Sequence edits in a minibinder for a bacterial antitoxin

The target is the antidote component of a bacterial toxin-antitoxin system.

Target sequence: MNNLFSYPFKIRLLSKEEGGGYLISFPDFNECISDGETPEEAIKNGFDALQETIDALYNKGFSIPEPFSGSKSKNKIASEISEN

Starting binder sequence: DPFEFEILSNGFGEGSEIVIIIPLPDVKSLEEARELLEELRPAIEDFVNSVIALIAKLAGKKLKAEIVSIEPAPDPDDPDKYSLIVHVRLVKIN

Computed backbone of the complex, before any changes:
């Protein structure tokens, strides 16, 4: 099984109109998002949501996206890691 | 103040490399980005250490961040914007 912690993620601030807090999203998945009142809570909730998303895809017979399959940052990681 | 950020990794184990991208939406030049980095460096390092410690805890691993470098750069996704690029290596804790 894919390592849950190999998937990239983004944290952004939610506006007052959005209810405040922090949104976590996983770009390799269509709609794998969660939120929290702190970055720590958003991250915890995010990985719970990611696991649930993977389980649902598996149970429905869909393939599980590979890490960096939907991320524009895939080339950035490879380039920057190589330069170190 | 909390930061918006992206975390990019090729794995989460000892020796894994993590890249953290912190957008600087109001910065207009690389020189301004570098000045802001020097002002915020301790806060950025504390933030990165906290986030990595949390993920390590969630992964059940005794790992901590070793911050290899922090450099300003044009944002990889938006050439008119700037970001701080934090290179982290995961190291074992006792």
């Amino acid at each position: 099984m894919n390592n849950l912690f190999s998937y990239p993620f983004k944290i952004r601030l939610l506006s007052k109109e959005e209810g405040g807090g922090y949104l976590i999203s996983f770009p390799d998945f269509n709609e794998c998002i969660s939120d929290g009142e702190t970055p720590e809570e958003a991250i915890k909730n995010g990985f719970d949501a990611l696991q649930e998303t993977i389980d649902a895809l598996y149970n429905k017979g869909f393939s599980i996206p590979e890490p960096f399959s939907g991320s524009k940052s895939k080339n950035k990681i490879a380039s920057e890691i190589s330069e170190n | 103040d909390p930061f918006e950020f992206e975390i990019l990794s090729n794995g989460f184990g000892e020796g894994s490399e993590i890249v953290i991208i912190i957008p600087l939406p109001d910065v207009k030049s690389l020189e301004e980005a570098r000045e802001l980095l020097e002002e915020l460096r301790p806060a950025i390092e504390d933030f990165v250490n906290s986030v990595i410690a949390l993920i390590a805890k969630l992964a059940g691993k005794k790992l901590k961040a070793e911050i290899v470098s922090i450099e300003p750069a044009p944002d990889p996704d938006d050439p008119d914007k700037y970001s701080l690029i934090v290179h982290v290596r995961l190291v074992k804790i006792n």

All structures and binding outcomes described here are computed predictions, and none comes from a measurement.

The first candidate carries Glu4→Tyr/Ile7→Leu, both in the binder's first strand. Glu4 touches target Arg12 and Leu13 and hydrogen-bonds to the Leu13 backbone, while Ile7 pairs backbones with target Phe9. The candidate is predicted to bind worse than the starting design. Leu7 keeps the pairing, but Tyr4 lies against target Ile11 and Arg12 without the hydrogen bond. That loss may matter, although the edits are not separated.

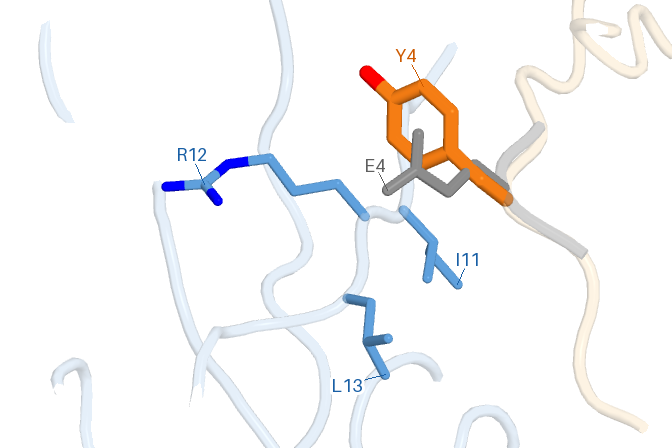
Glu4→Tyr beside target Ile11, Arg12 and Leu13, with the old side chain in gray, the new one in orange and target residues in blue. The close-ups each come from a single predicted structure, whose polar contacts are dashed; the text goes by what most predictions agree on, which may be fewer bonds.

Glu4→Asp shortens the same side chain and retains its negative charge beside target Arg12. Predicted binding is worse. Asp4 still touches Arg12 and hydrogen-bonds to target Leu13, but no longer packs against Leu13, suggesting that reach matters as well as charge.

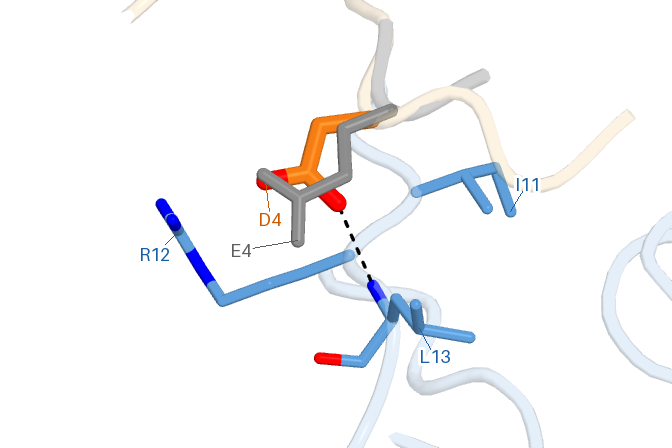
Glu4→Asp with target Ile11, Arg12 and Leu13.

Glu4→Arg reverses the charge at this contact with target Arg12 and Leu13. This candidate is predicted to bind far worse. Arg4 only grazes Leu13, and the backbone hydrogen bond between binder Phe5 and target Ile11 disappears, along with packing on target Tyr22 and Phe68. Repulsion from Arg12 probably loosens the strand pairing.

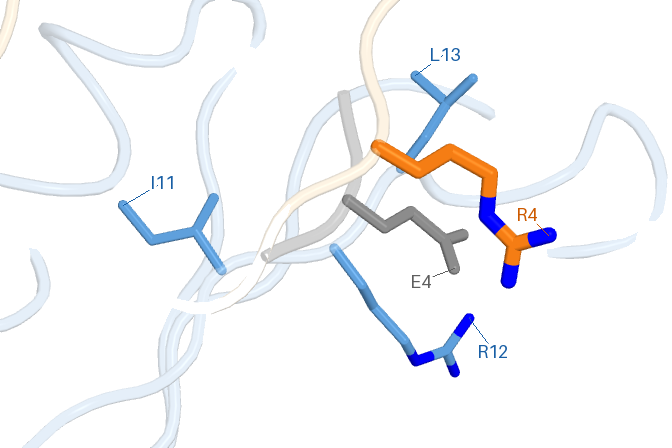
Glu4→Arg near target Ile11, Arg12 and Leu13.

Glu4→Ala/Leu54→Met removes the acid next to target Arg12 and alters a residue of the binder's first helix that rests on target Glu40, Ile43 and Lys44. The pair is predicted to bind worse. Ala4 makes only a glancing contact with target Ile11, and Met54 touches Glu40 alone, so either site could be responsible.

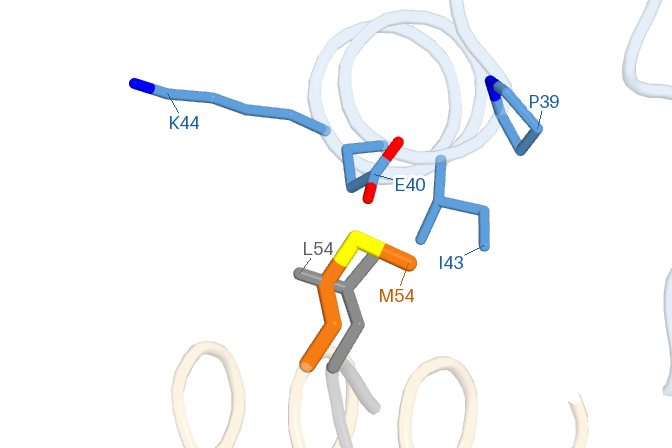
Leu54→Met with target Pro39, Glu40, Ile43 and Lys44.

Glu6→Arg changes a first-strand residue that lies against target Lys10. The prediction is for worse binding. Arg6 still touches the lysine, but binder Glu4 loses its hold on target Leu13, and binder Pro2 leaves target Tyr22. A positive side chain beside Lys10 is plausibly unfavorable.

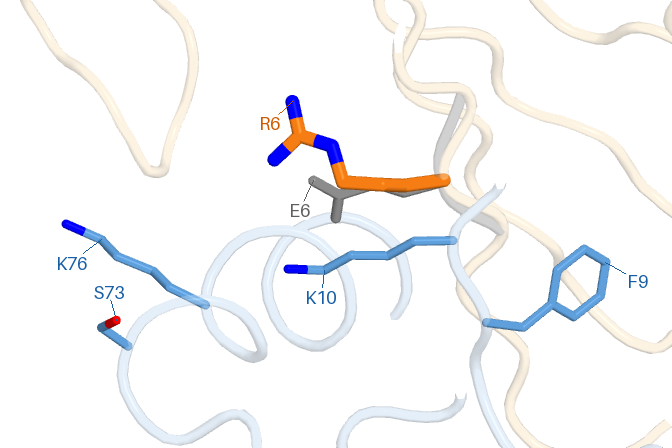
Glu6→Arg among target Phe9, Lys10, Ser73 and Lys76.

Glu4→Arg/Pro76→Thr combines the charge reversal beside target Arg12 with a change to a loop proline that touches target Lys76. The candidate is predicted to bind far worse, and it cannot be placed reliably on the target. Arg4 alone already causes a large predicted loss, so little can be inferred about Thr76.

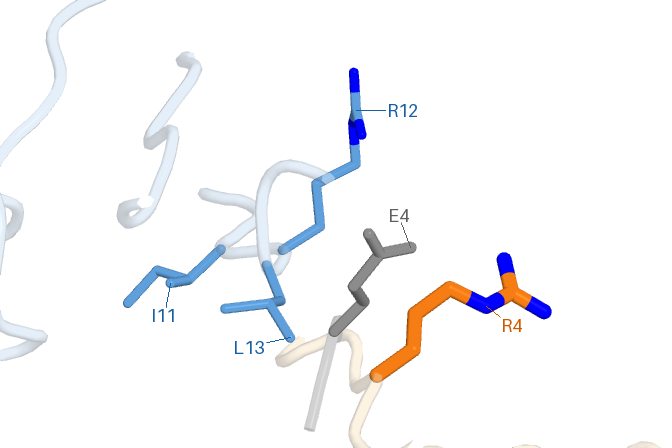
Glu4→Arg and target residues Ile11, Arg12 and Leu13.

In Leu8→Ile/Ala59→Glu, the original first-strand leucine contacts target Phe68, Ser73 and Ile77, and the helix alanine contacts target Phe5. Binding is predicted to be worse. Ile8 meets target Phe68, Lys74, Ile77 and Ala78, while Glu59 stays against Phe5 and binder Glu4 loses target Leu13. A charge against an aromatic ring may be costly, but the effect of Ile8 is unresolved.

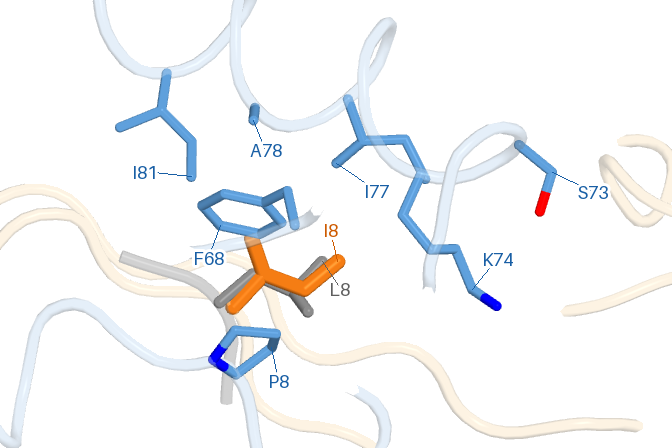
Leu8→Ile with surrounding target residues, including Phe68, Lys74, Ile77 and Ala78.

Ser9→Met, again made on the starting design, replaces a small loop residue that only brushes target Phe5, Ser6 and Phe68. It is predicted to bind better and becomes the best design so far. Met9 packs against target Phe5, Phe9 and Phe47, and binder Gly11 gains a backbone hydrogen bond with target Phe5. The flexible, nonpolar methionine appears to fill an aromatic pocket that serine leaves vacant.

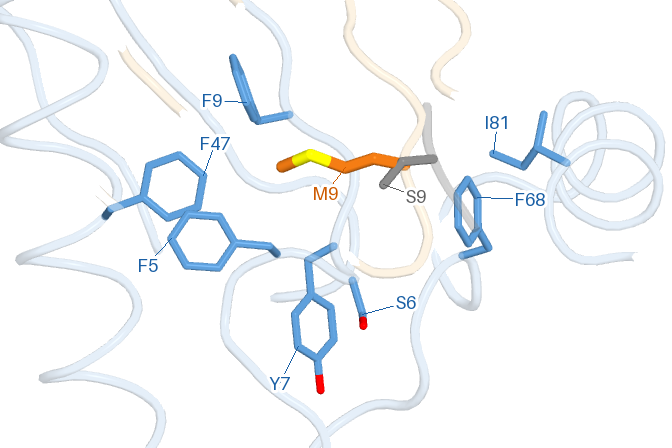
Ser9→Met with nearby target residues, including Phe5, Phe9 and Phe47.

With Met9 in place, Phe5→Lys alters the binder strand residue that packs on target Ile11 and pairs with its backbone. The result is worse predicted binding. The binder adopts a different pose, in which Lys5 has no stable contact with the target. A charged side chain is probably a poor substitute for a ring on this nonpolar surface.

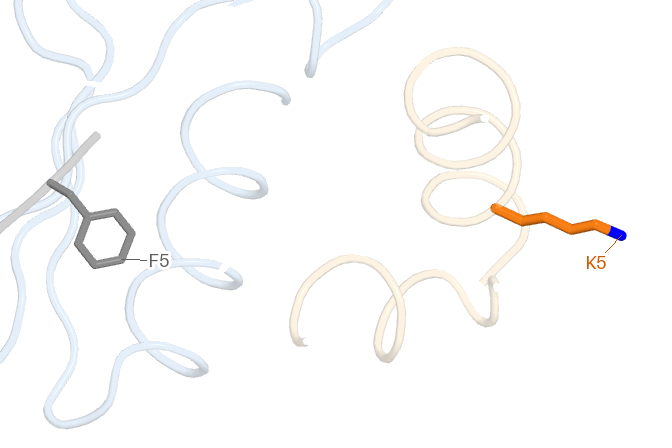
Phe5→Lys, with the previous binder superimposed on the new pose and no target residue near enough to be drawn.

Pro2→Gly/Ile7→Val changes a loop proline that touches target Leu13 and Tyr22, and trims the strand residue paired with target Phe9. The candidate is predicted to bind about as well as the best design so far and is not adopted. Gly2 makes no lasting contact, whereas Val7 preserves both pairing and packing with Phe9. The proline's contacts seem dispensable, and valine, which is β-branched like isoleucine, suits a strand.

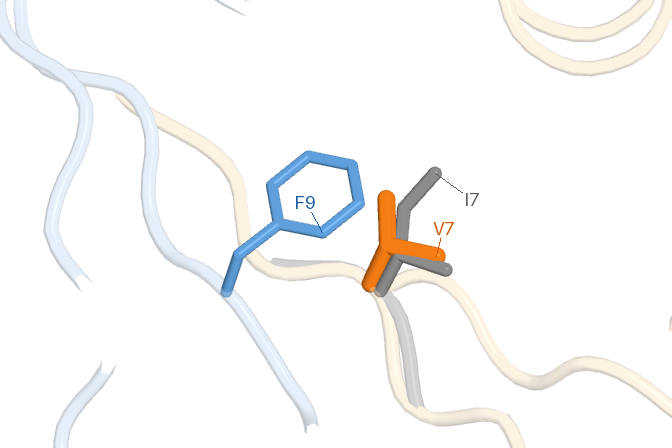
Ile7→Val beside target Phe9.

Leu54→Asp/Ala59→Phe edits the helix where Leu54 meets target Glu40, Ile43 and Lys44 and Ala59 meets target Phe5. Together they are predicted to bind worse. Phe59 reaches target Phe47 as well as Phe5, but Asp54 touches only Glu40, bringing two negative charges together. Repulsion is a likely contributor, though the bulk of Phe59 cannot be excluded.

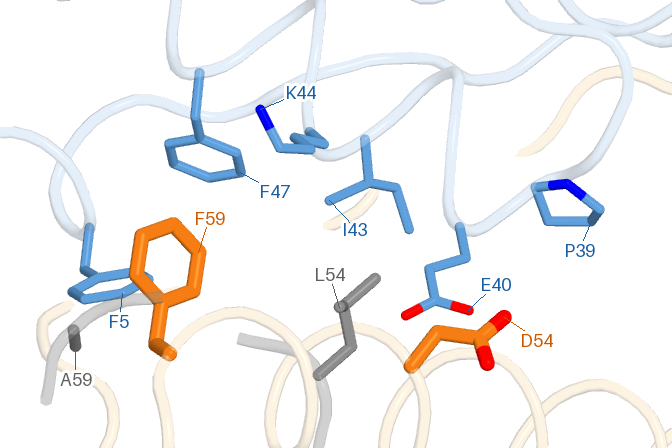
Leu54→Asp/Ala59→Phe with target Phe5, Glu40, Ile43, Lys44 and Phe47.

Glu6→Gln neutralizes a side chain that, in the best design so far, touches target Lys10 and forms a salt bridge with target Lys74. This candidate is predicted to bind worse. Gln6 touches both lysines, but a hydrogen bond replaces the salt bridge, and binder Glu4 loses target Leu13. Taken with the arginine result, this suggests that position 6 benefits from negative charge.

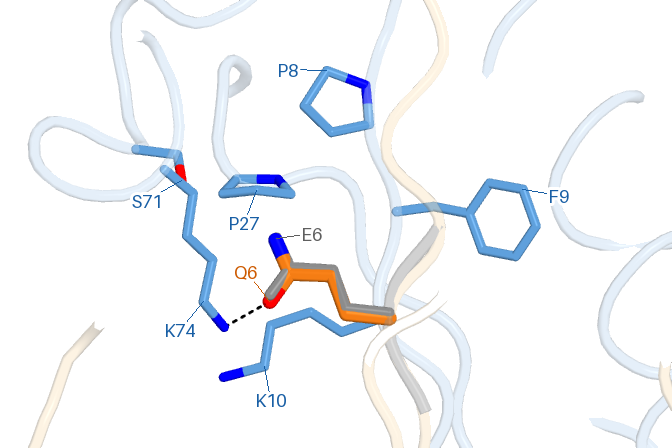
Glu6→Gln with neighboring target residues, including Lys10 and Lys74.

Pro2→Tyr/Leu8→Phe introduces aromatic rings in place of the proline on target Leu13 and Tyr22 and the leucine on target Phe68, Lys74 and Ile77. Worse binding is predicted. Tyr2 finds no consistent partner, while Phe8 keeps the leucine's contacts and adds target Pro8. Since the glycine candidate gives up the proline's contacts without apparent cost, the larger ring at position 8 may be at fault, but the contacts do not settle this.

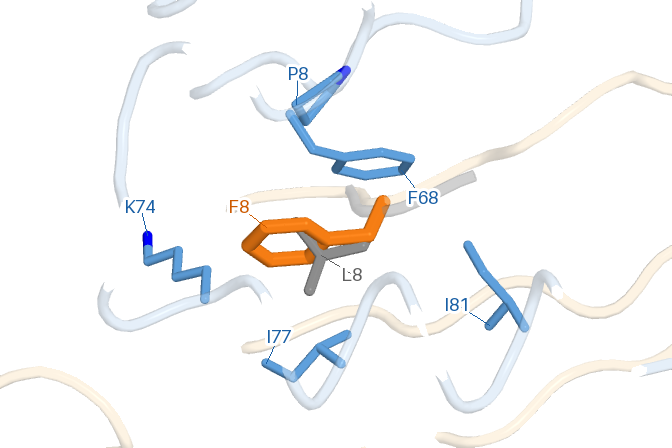
Leu8→Phe among target Pro8, Phe68, Lys74, Ile77 and Ile81.

Phe12→Ile/Ile55→Glu changes a loop residue lying on target Phe5 and a helix residue lying on target Phe5 and Phe9. The candidate is predicted to bind far worse. Ile12 still touches Phe5, but Glu55 retains only Phe9. Burying an acid among the target's aromatic rings is the likeliest cause, although loss of the Phe12 ring may add to it.

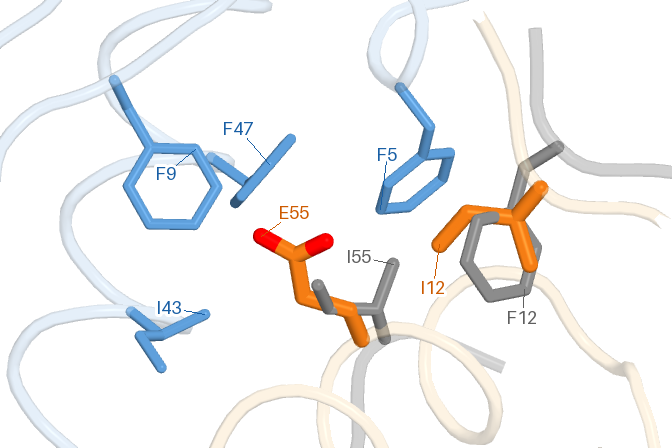
Phe12→Ile/Ile55→Glu with target Phe5, Phe9, Ile43 and Phe47.

Phe5→Gly/Asp77→Asn removes the binder ring that rests on target Ile11 and neutralizes a loop residue that hydrogen-bonds to target Ser73 and forms a salt bridge with target Lys74. Predicted binding is worse. Gly5 keeps the backbone bond to Ile11 without the packing, and Asn77 bonds to Ser73 without the salt bridge. Either loss could account for the outcome.

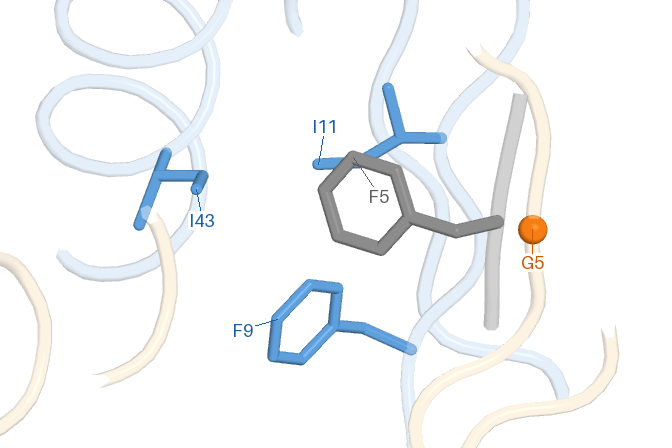
Phe5→Gly near target Phe9, Ile11 and Ile43.

In Asn10→Lys/Leu54→Thr, the loop asparagine is only loosely in touch with target Phe5, Ser6, Ile81 and Ser82, and the helix leucine rests on target Glu40, Ile43 and Lys44. This candidate is predicted to bind better and is carried forward with Met9. Binder Lys10 packs on target Phe68, Ala78, Ile81 and Glu83 and hydrogen-bonds to the backbones of Ala78 and Asn84. Thr54 keeps the leucine's partners. Elsewhere, binder Phe3 pairs with target Leu13 and binder Glu4 forms a salt bridge with target Lys10, while binder Pro2 loses its contacts. Anchoring the target's C-terminal segment may explain the gain, but neither edit is tested alone.

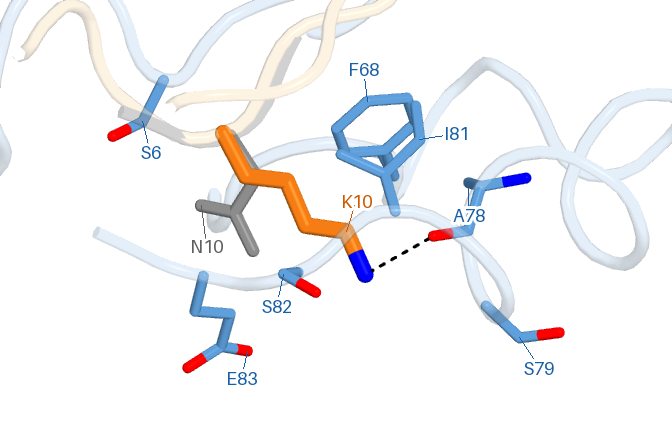
Asn10→Lys with nearby target residues, including Phe68, Ala78, Ile81 and Glu83.

Phe3→Met replaces the loop residue just before the first strand, which now packs on target Leu13 and pairs with its backbone. Predicted binding is essentially unchanged, and Phe3 is retained. Met3 keeps the backbone hydrogen bond without the packing, so this position probably contributes mostly through its main chain.

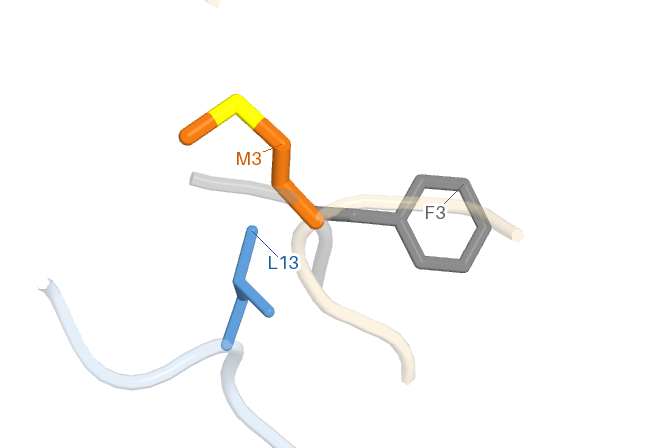
Phe3→Met beside target Leu13.

Leu58→Tyr enlarges a helix residue that contacts target Phe5, Ile43, Lys44 and Phe47. The candidate is predicted to bind about equally well, and Leu58 stays. Tyr58 gives up Ile43 and gains hydrogen bonds to target Asp48. Meanwhile binder Glu4 loses its salt bridge with target Lys10, and binder Ser16 its hydrogen bond to target Asn84, so gains and losses may cancel.

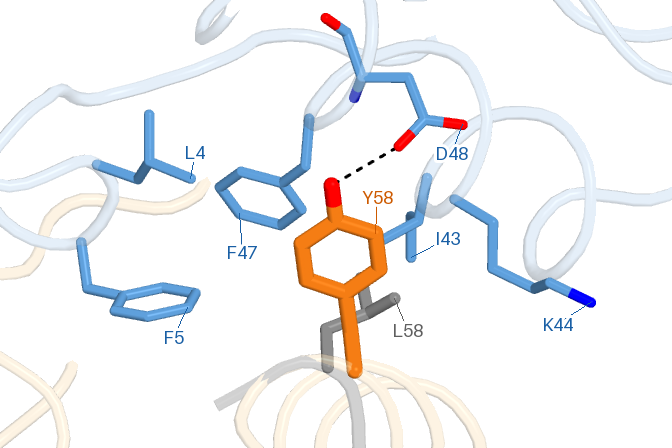
Leu58→Tyr with target Phe5, Ile43, Lys44, Phe47 and Asp48.

Ile7→Val/Ile55→Leu makes conservative changes to the strand residue paired with target Phe9 and the helix residue on target Phe5 and Phe9. It is predicted to bind better, and both edits are kept. Val7 preserves the pairing, Leu55 additionally reaches target Phe47, and binder Glu4 regains contact with target Arg12. Leucine may fit the aromatic cluster more fully and generally favors a helix. Val7 appeared earlier in a candidate with no predicted change, which points toward Leu55 without isolating it.

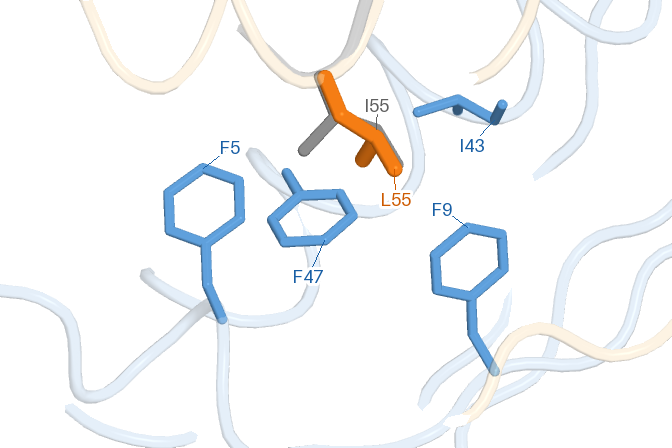
Ile55→Leu among target Phe5, Phe9, Ile43 and Phe47.

This last candidate is the best design overall. It carries Ile7→Val/Ser9→Met/Asn10→Lys/Leu54→Thr/Ile55→Leu and is predicted to bind far better than the starting design, with a confidently modelled interface.

Final binder sequence: DPFEFEVLMKGFGEGSEIVIIIPLPDVKSLEEARELLEELRPAIEDFVNSVIATLAKLAGKKLKAEIVSIEPAPDPDDPDKYSLIVHVRLVKIN

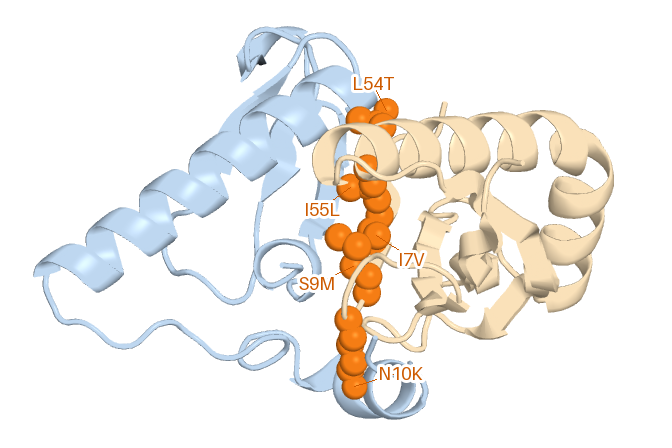
The final complex, with the target in pale blue, the binder in pale orange and the side chains that differ from the start as orange spheres.

Against this target, the predictions favor a binder that pairs backbones with the target's strand, with binder positions 3, 5 and 7 meeting target Leu13, Ile11 and Phe9. Position 3 tolerates methionine, position 5 does best with its phenylalanine, and position 7 accepts isoleucine or valine. The neighboring target residues Lys10, Arg12 and Lys74 are basic, and glutamate at binder positions 4 and 6 outperforms every replacement tried. Binder Asp77 supplies a further salt bridge to Lys74.

The predictions also favor nonpolar cover over target Phe5, Phe9 and Phe47, most clearly from binder Met9, supported by Phe12, Leu55, Leu58 and Ala59. Binder Leu8 rests on target Phe68 and Ile77, the long side chain of binder Lys10 reaches the target's C-terminal segment, and an uncharged residue such as threonine at position 54 sits beside target Glu40.

The changes most clearly disfavored are a positive charge at binder position 4, 5 or 6 and loss of the negative charge at position 6. On the weaker evidence of paired edits, the predictions also argue against acids at positions 54, 55 and 59, which face target Glu40 or the aromatic cluster.